# Designing a minibinder for a dihydrofolate reductase family protein

The target is a dihydrofolate reductase family protein from Alcanivoracaceae.

Target sequence: MAHVIHSINATLSGRCHHLESLVDDAHHQYAIDLVTAADALILGAHTFALFDAFWPAAVNRQDLPANTVALARAFARTPKYVVSAKPVETAWENTVHLPGPDLTLLANTLRTIAGSAVLFGSPGLASAMMNAALINEVHLLSQPIIGTEGPQAYAGLHERVDLALVEARPFPSGVVLLTYSVIEKRSAQ

Starting binder: MTEREWKMVWRTQGILIDRIFRLDDQIDNLPAGDVERRAELEAQKAEAKEELQAVKDYQEEAGKQ

The predicted pose of the binder on its target:
Amino acid sequence: MAHVIHSINATLSGRCHHLESLVDDAHHQYAIDLVTAADALILGAHTFALFDAFWPAAVNRQDLPANTVALARAFARTPKYVVSAKPVETAWENTVHLPGPDLTLLANTLRTIAGSAVLFGSPGLASAMMNAALINEVHLLSQPIIGTEGPQAYAGLHERVDLALVEARPFPSGVVLLTYSVIEKRSAQ
Amino acid sequence: MTEREWKMVWRTQGILIDRIFRLDDQIDNLPAGDVERRAELEAQKAEAKEELQAVKDYQEEAGKQ
């Protein structure tokens, strides 16, 4: 069973919008390290579309910053599972569509992975996965922004989920990486 | 491509993708039988997809310099 990490950028207001994020070199290195250690990526349809538009073309671009190229290469070689109701059209290598909204196929796939899987953004999918107890760890990249755009992180969560703080690490941009482990609800049995 | 240019490409792609997903949501929520409004939304979506492809083509061409 994979160890599932949800990595999400959220503003102080709890909103998740791809255009309200600050990305410095520390943020890039964090992403490179995270993806390099991962055995799989998990993406919702919207987040996949954002990634597919930029990252495949960045792999061999010598005119881009070195850390951007390094991240593009990490994304390219890592298996990507796109969870969406509709199929995705892509030429991006190592991409597999898993039909949603039912998470049965995703859960079966995660059982075949011994290491880690990273869910990027995807707040709707993240809520569904947290409701199904499929997320073990949360990396909140807390933006120094009080944002007005984008969905609330975990808005679809049915029950309170308690977290244990593992690490808090500020970036020079003012972003703070908050790493939490998910506290599983103890069964009465 | 300069740092400023690739950031502008990233932002433009993000805006177009947001628009495509909002149009999809509007189409999915449109009442049955509203044929004219559906055709308008589908045309706007097709235009946004064409614009997104043009940005992808620009990005590829710029990388050949």

All structures and outcomes here are computed predictions, and real binding may differ.

## Trial 1: Q13→V, I17→K, K56→Y

On the binder's first helix, Q13 hydrogen-bonds to the backbone of target A53, and I17 rests on target A49 and L50. K56, on its second helix, also meets A53.

The variant is predicted to bind far worse and is set aside. No reliable pose emerges, but losing a hydrogen bond while placing a charge against nonpolar residues could be costly.

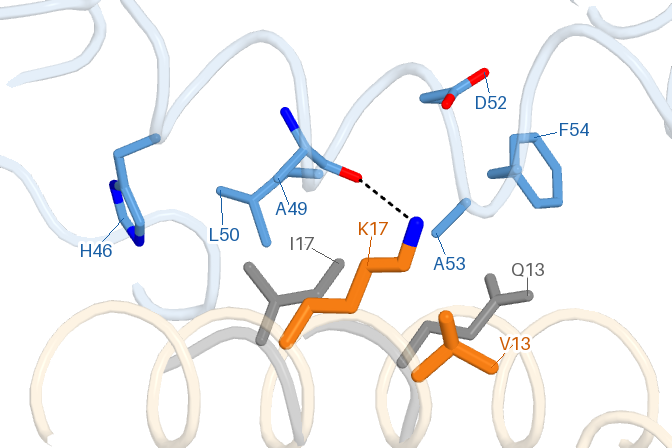
Binder edits I17→K and Q13→V near target A49, L50 and A53, with old side chains gray, new ones orange and target residues blue. These views use one predicted model apiece and draw its polar contacts as dashes; only those that persist from model to model count as bonds in the text.

## Trial 2: D24→Q, L52→W, K56→L

Binder D24 grazes target K86, while L52 brushes target A53 and K56 lies against it.

These edits are expected to reduce affinity and are dropped. Q24 finds no lasting partner, and W52 and L56 only skim A53. Binder D28 loses its salt bridge to target K86, and Q59 its backbone hydrogen bond to target R61, perhaps outweighing new packing elsewhere.

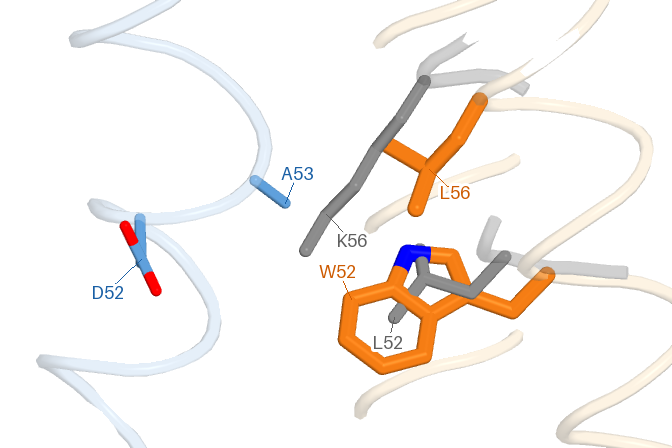
Binder edits K56→L and L52→W beside target D52 and A53.

## Trial 3: G14→A, F21→V

In the binder's first helix, G14 makes a backbone hydrogen bond with target H18, and F21 covers target A45, H46 and A49.

The pair is predicted to be harmful and is not kept. A14 touches target L19 instead of bonding to H18, and V21 reaches only H46. Valine may be too short to replace the ring, though either edit could be responsible.

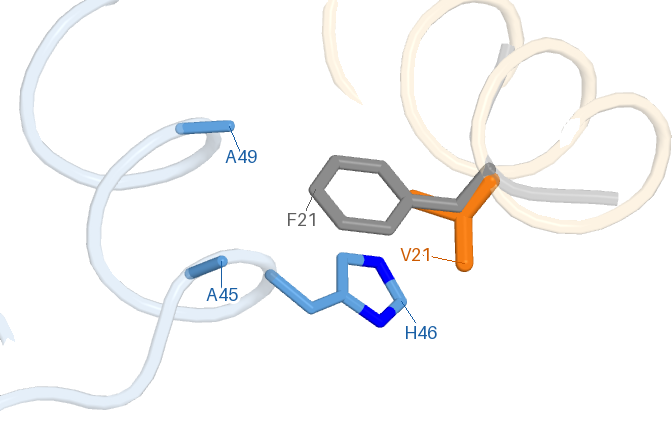
Binder edit F21→V at target A45, H46 and A49.

## Trial 4: R11→M, F21→L

Binder R11 leans on L19 in a target loop, and F21 spans the helical patch of target A45, H46 and A49.

Predicted binding falls sharply, so the starting sequence remains the working design. The complex is too uncertain for its contacts to explain the loss.

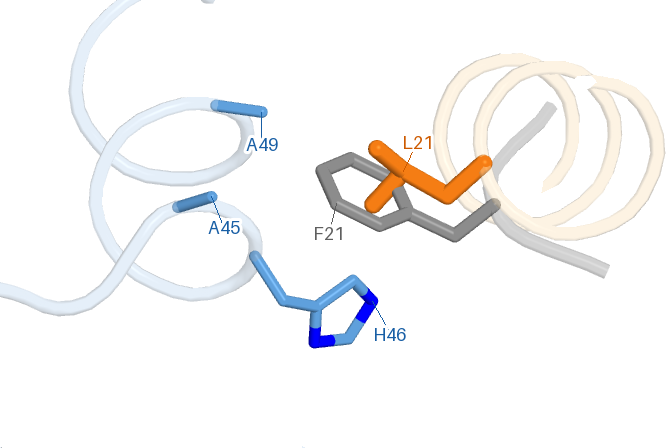
Binder edit F21→L near target A45, H46 and A49.

## Trial 5: W10→V, D18→L

The binder's W10 sits against target F54, and its D18 hydrogen-bonds to target H18 and H46.

This variant is far inferior by the score and is discarded. It has no dependable pose. Leucine's side chain cannot hydrogen-bond to the histidines, and valine offers F54 little surface, so both edits are plausible causes.

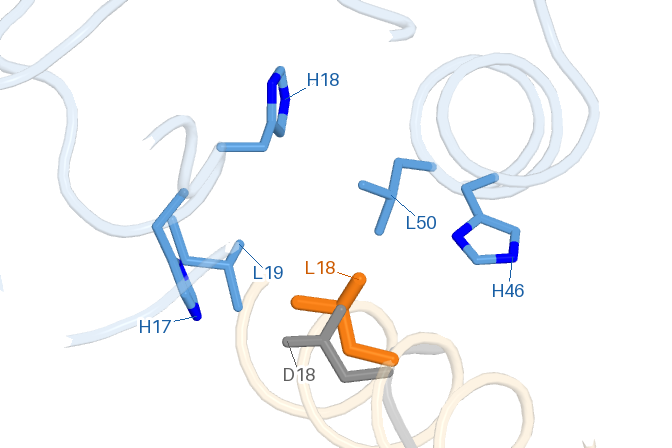
Binder edit D18→L among target H18, L19, H46 and L50.

## Trial 6: M1→G, F21→Y, D28→E

Binder M1 makes a backbone hydrogen bond to target D63, F21 covers target A45, H46 and A49, and D28 forms a salt bridge with target K86.

The combination is predicted to bind worse and is left behind. Y21 keeps the ring's contacts and adds a hydrogen bond to the A45 backbone, but G1 and E28 disengage, and binder Q59 loses its bond to target R61. Those losses may mask tyrosine's own effect.

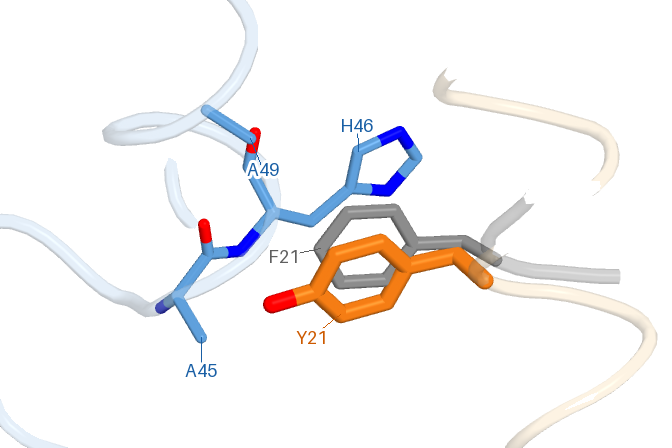
Binder edit F21→Y against target A45, H46 and A49.

## Trial 7: F21→L

Here the only change is to binder F21, the ring lying across target A45, H46 and A49.

Leucine is expected to reduce affinity, so phenylalanine stays. L21 retains only H46, suggesting that it takes a broad, flat side chain to reach both alanines. The steeper fall in trial 4 hints that R11→M added a cost there.

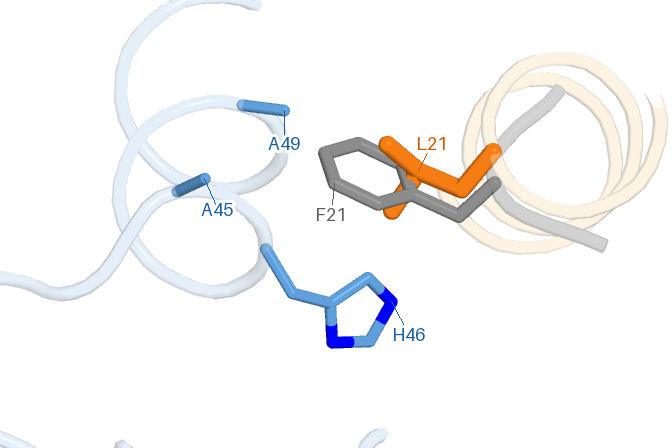
The lone binder edit F21→L beside target A45, H46 and A49.

## Trial 8: W6→M, W10→M, D34→E

Binder W6 nestles against target F54, L64 and P65, and W10 also meets F54. D34, in the binder's connecting loop, has no regular partner on the target.

The variant is predicted to bind better and becomes the working design. M6 holds F54 and L64, M10 holds F54, and binder M1 gains contact with L64. Flexible methionines may fit this nonpolar patch more easily than rigid tryptophans, although no edit is tested alone.

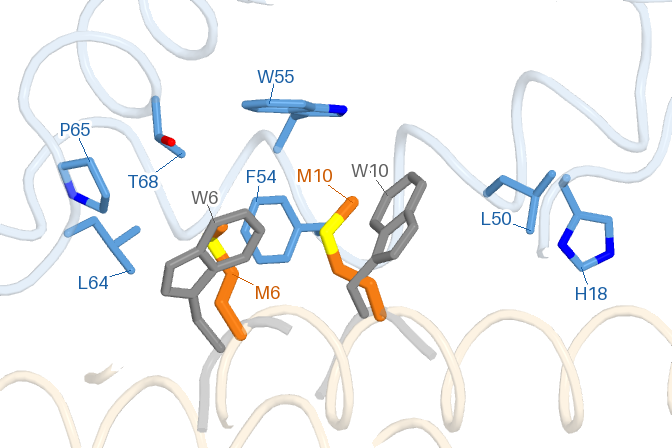
Binder edits W6→M and W10→M around target F54, L64 and P65.

## Trial 9: G14→Q, D18→S, L52→P

Binder G14 now lightly touches target H18, L19 and L50. D18 bonds to target H18 and H46, and L52 brushes target A53.

The set is predicted to be very harmful and is rejected. Q14 packs against all of glycine's neighbours and S18 keeps the histidine bonds, so the contacts do not explain the drop. P52 leaves the target, and proline may disrupt the binder's second helix.

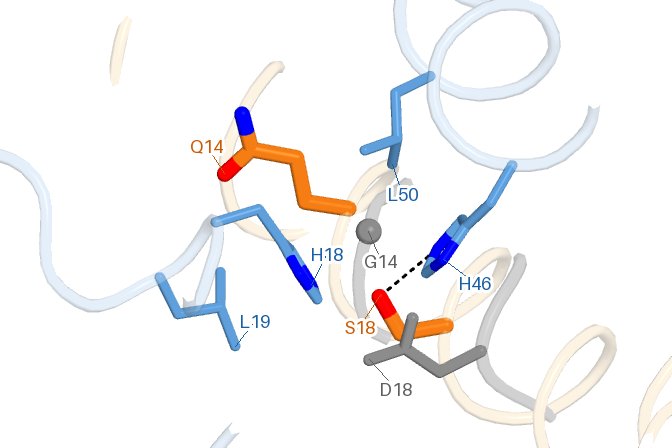
Binder edits G14→Q and D18→S near target H18, L19, H46 and L50.

## Trial 10: F21→W, E60→D, G63→K

Binder F21 covers target A45, H46 and A49. Late in the second helix, E60 grazes target A57, and G63 skims target R61 and D63.

Affinity is expected to drop greatly, and the working design stands. W21 loses A49, D60 falls out of contact, and K63 lies against R61. An ill-fitting larger ring or neighbouring positive charges could be to blame.

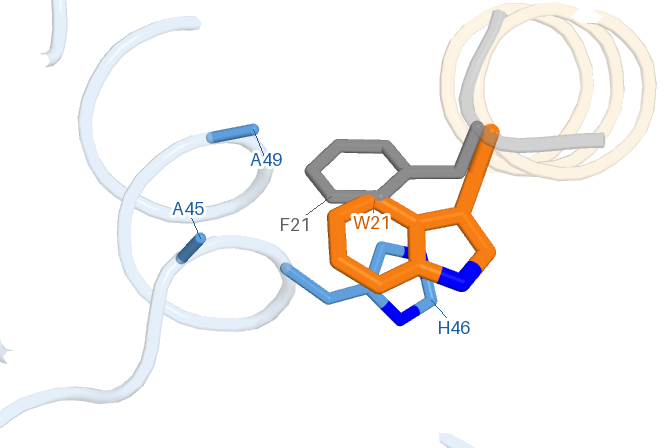
Binder edit F21→W at target A45, H46 and A49.

## Trial 11: E3→M, M6→F, D24→M

Binder E3 and D24 make only glancing contact with target V23 and K86, respectively. M6 rests on target F54 and L64.

The result is inferior by the score and is not carried forward. M3 reaches target P65, F6 keeps methionine's partners, and M24 touches nothing consistently. Binder D18 gains a hydrogen bond to target H17, but M1 loses L64. A ring at position 6 may crowd M1, as tryptophan perhaps did.

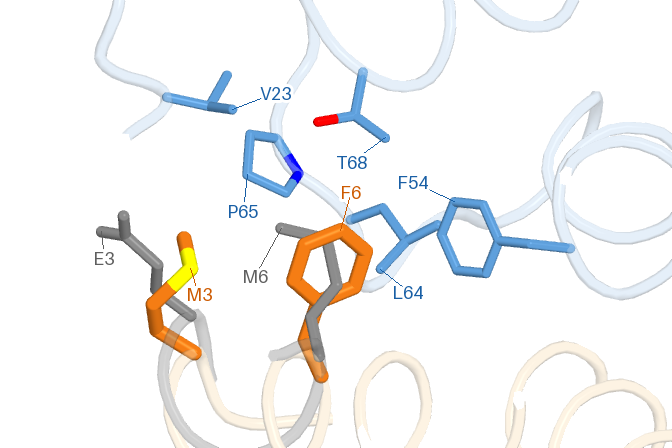
Binder edits M6→F and E3→M near target V23, F54, L64 and P65.

## Trial 12: I17→V, Q59→L

Binder I17 lies on target A49 and L50. Q59, on the second helix, meets target F54 and makes a backbone hydrogen bond to target R61.

The pair is expected to enhance affinity, and both edits enter the working design. V17 adds target H46, while L59 adds target A57 and preserves the backbone bond. Leucine plausibly suits these nonpolar neighbours better than glutamine, but valine may also contribute.

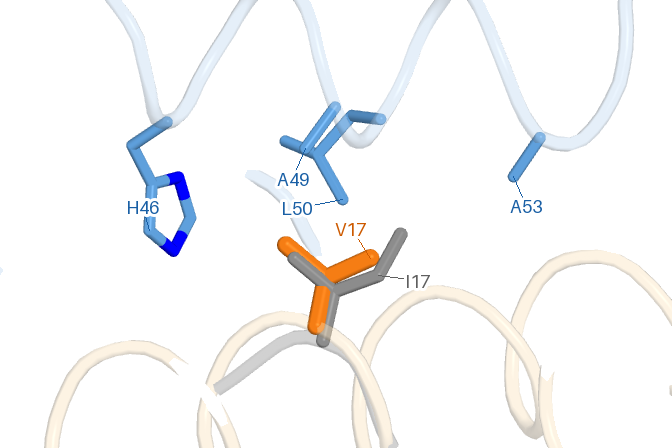
Binder edit I17→V among target H46, A49, L50 and A53.

## Trial 13: M1→Y, F21→L

Binder M1 touches target L64 and bonds through its backbone to target D63. F21 still spans target A45, H46 and A49.

This variant is predicted to bind much worse and is abandoned. Y1 has no stable contact, L21 again keeps only H46, and binder V17 loses H46. Weakening both ends of the interface together may explain the size of the fall.

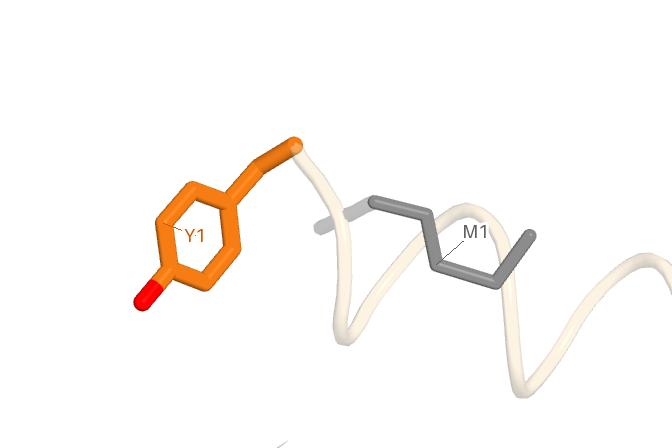
Binder edit M1→Y, with the old binder overlaid on the new pose and no target residue near enough to draw.

## Trial 14: L59→F

Binder L59 sits against target F54 and A57, with its backbone bonded to target R61.

The edit is predicted to be helpful and joins the working design. F59 keeps those interactions and extends its packing to target A58, R61 and L64. Binder M6 picks up target P65, while V17 loses target H46. The ring probably fills space between the target's helix and the following loop that leucine left open.

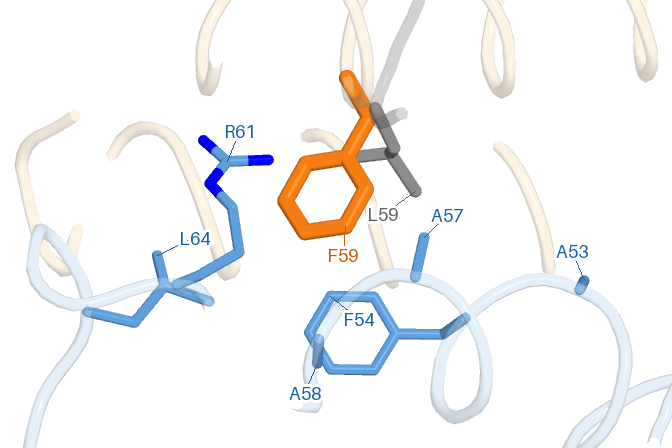
Binder edit L59→F amid target F54, A57, A58, R61 and L64.

## Trial 15: I15→Y

I15, in the binder's first helix, rests against target L19.

The edit is predicted to be harmless but brings no clear gain, so isoleucine stays. Y15 makes no persistent contact, suggesting that this touch on L19 contributes little.

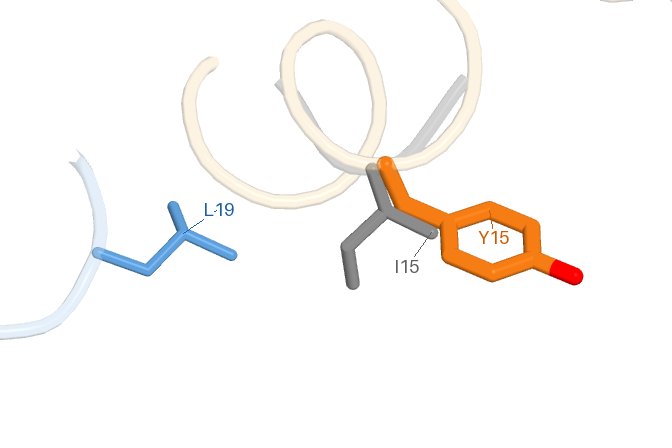
Binder edit I15→Y beside target L19.

## Trial 16: I15→L, V17→I

Binder I15 touches target L19, and V17 lies on target A49 and L50.

Predicted binding is about the same, and the working design is unchanged. L15 and I17 keep the same partners, while binder R11 gains L19 and Q13 loses target F54. Position 17 seems to accept either branched residue, hinting that Q59→L mattered more in trial 12.

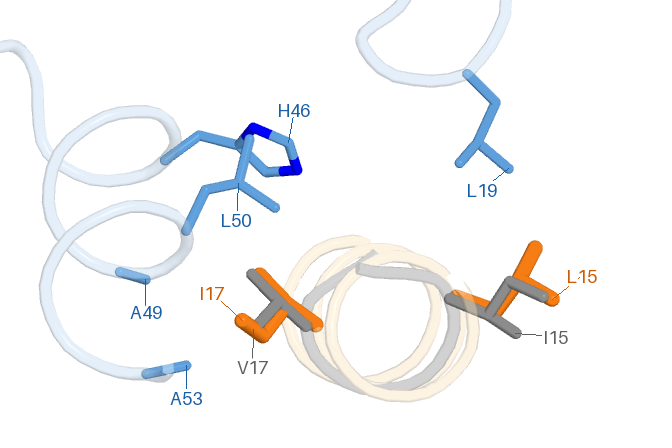
Binder edits V17→I and I15→L near target L19, A49 and L50.

## Trial 17: F59→H

Binder F59 is surrounded by target F54, A57, A58, R61 and L64.

Histidine is expected to reduce affinity, so phenylalanine is retained. H59 hydrogen-bonds to R61 and the F54 backbone but loses L64. Elsewhere, gains such as a salt bridge from binder K56 to target D52 come with lost packing on target P65 and L19. The new bonds probably do not repay the cost of burying a smaller, polar ring.

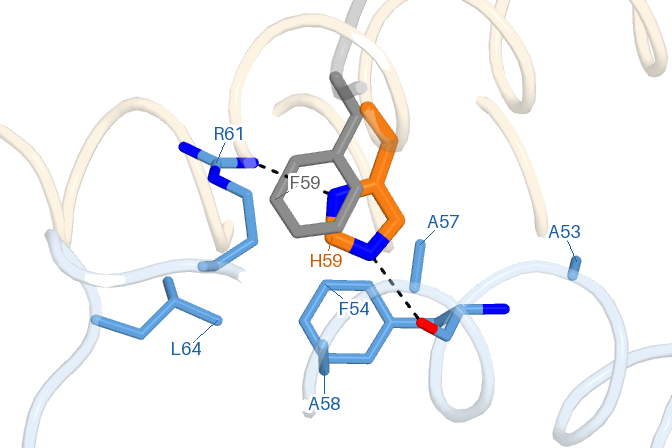
Binder edit F59→H amid target F54, A57, A58, R61 and L64.

## The final design

The best design comes from trial 14 and is predicted, with a confidently modelled interface, to bind far better than the start. It carries W6→M, W10→M, I17→V, D34→E and Q59→F, the last by way of leucine.

Final binder: MTEREMKMVMRTQGILVDRIFRLDDQIDNLPAGEVERRAELEAQKAEAKEELQAVKDYFEEAGKQ

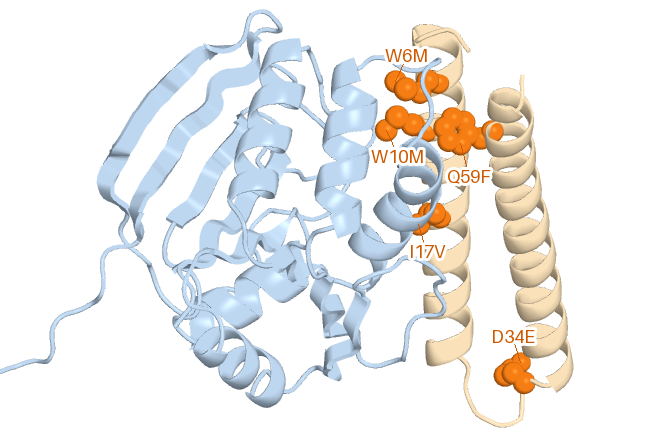
The whole final complex, with the target pale blue, the binder pale orange and the side chains that differ from the start as orange spheres.

## What the target wants

The predictions favor phenylalanine at binder position 21, across target A45, H46 and A49, and at 59, among target F54, A57, A58, R61 and L64. Single edits support both choices. On weaker evidence from combined edits, they favor methionines at binder positions 1, 6 and 10 around the target's F54–L64 patch, and valine or isoleucine at 17 against target A49 and L50. Binder position 15 appears tolerant.

The favored designs also keep polar links from binder Q13 to the target A53 backbone, binder D18 to target H18 and H46, and binder D28 to target K86, along with glycine at binder position 14. None of these is tested alone.

The predictions argue against leucine at binder position 21 and histidine at 59. More tentatively, they disfavor valine or tryptophan at 21, a charge at 17, a ring at 6 and proline within a helix. Well-fitted nonpolar packing appears to count for more here than added hydrogen bonds.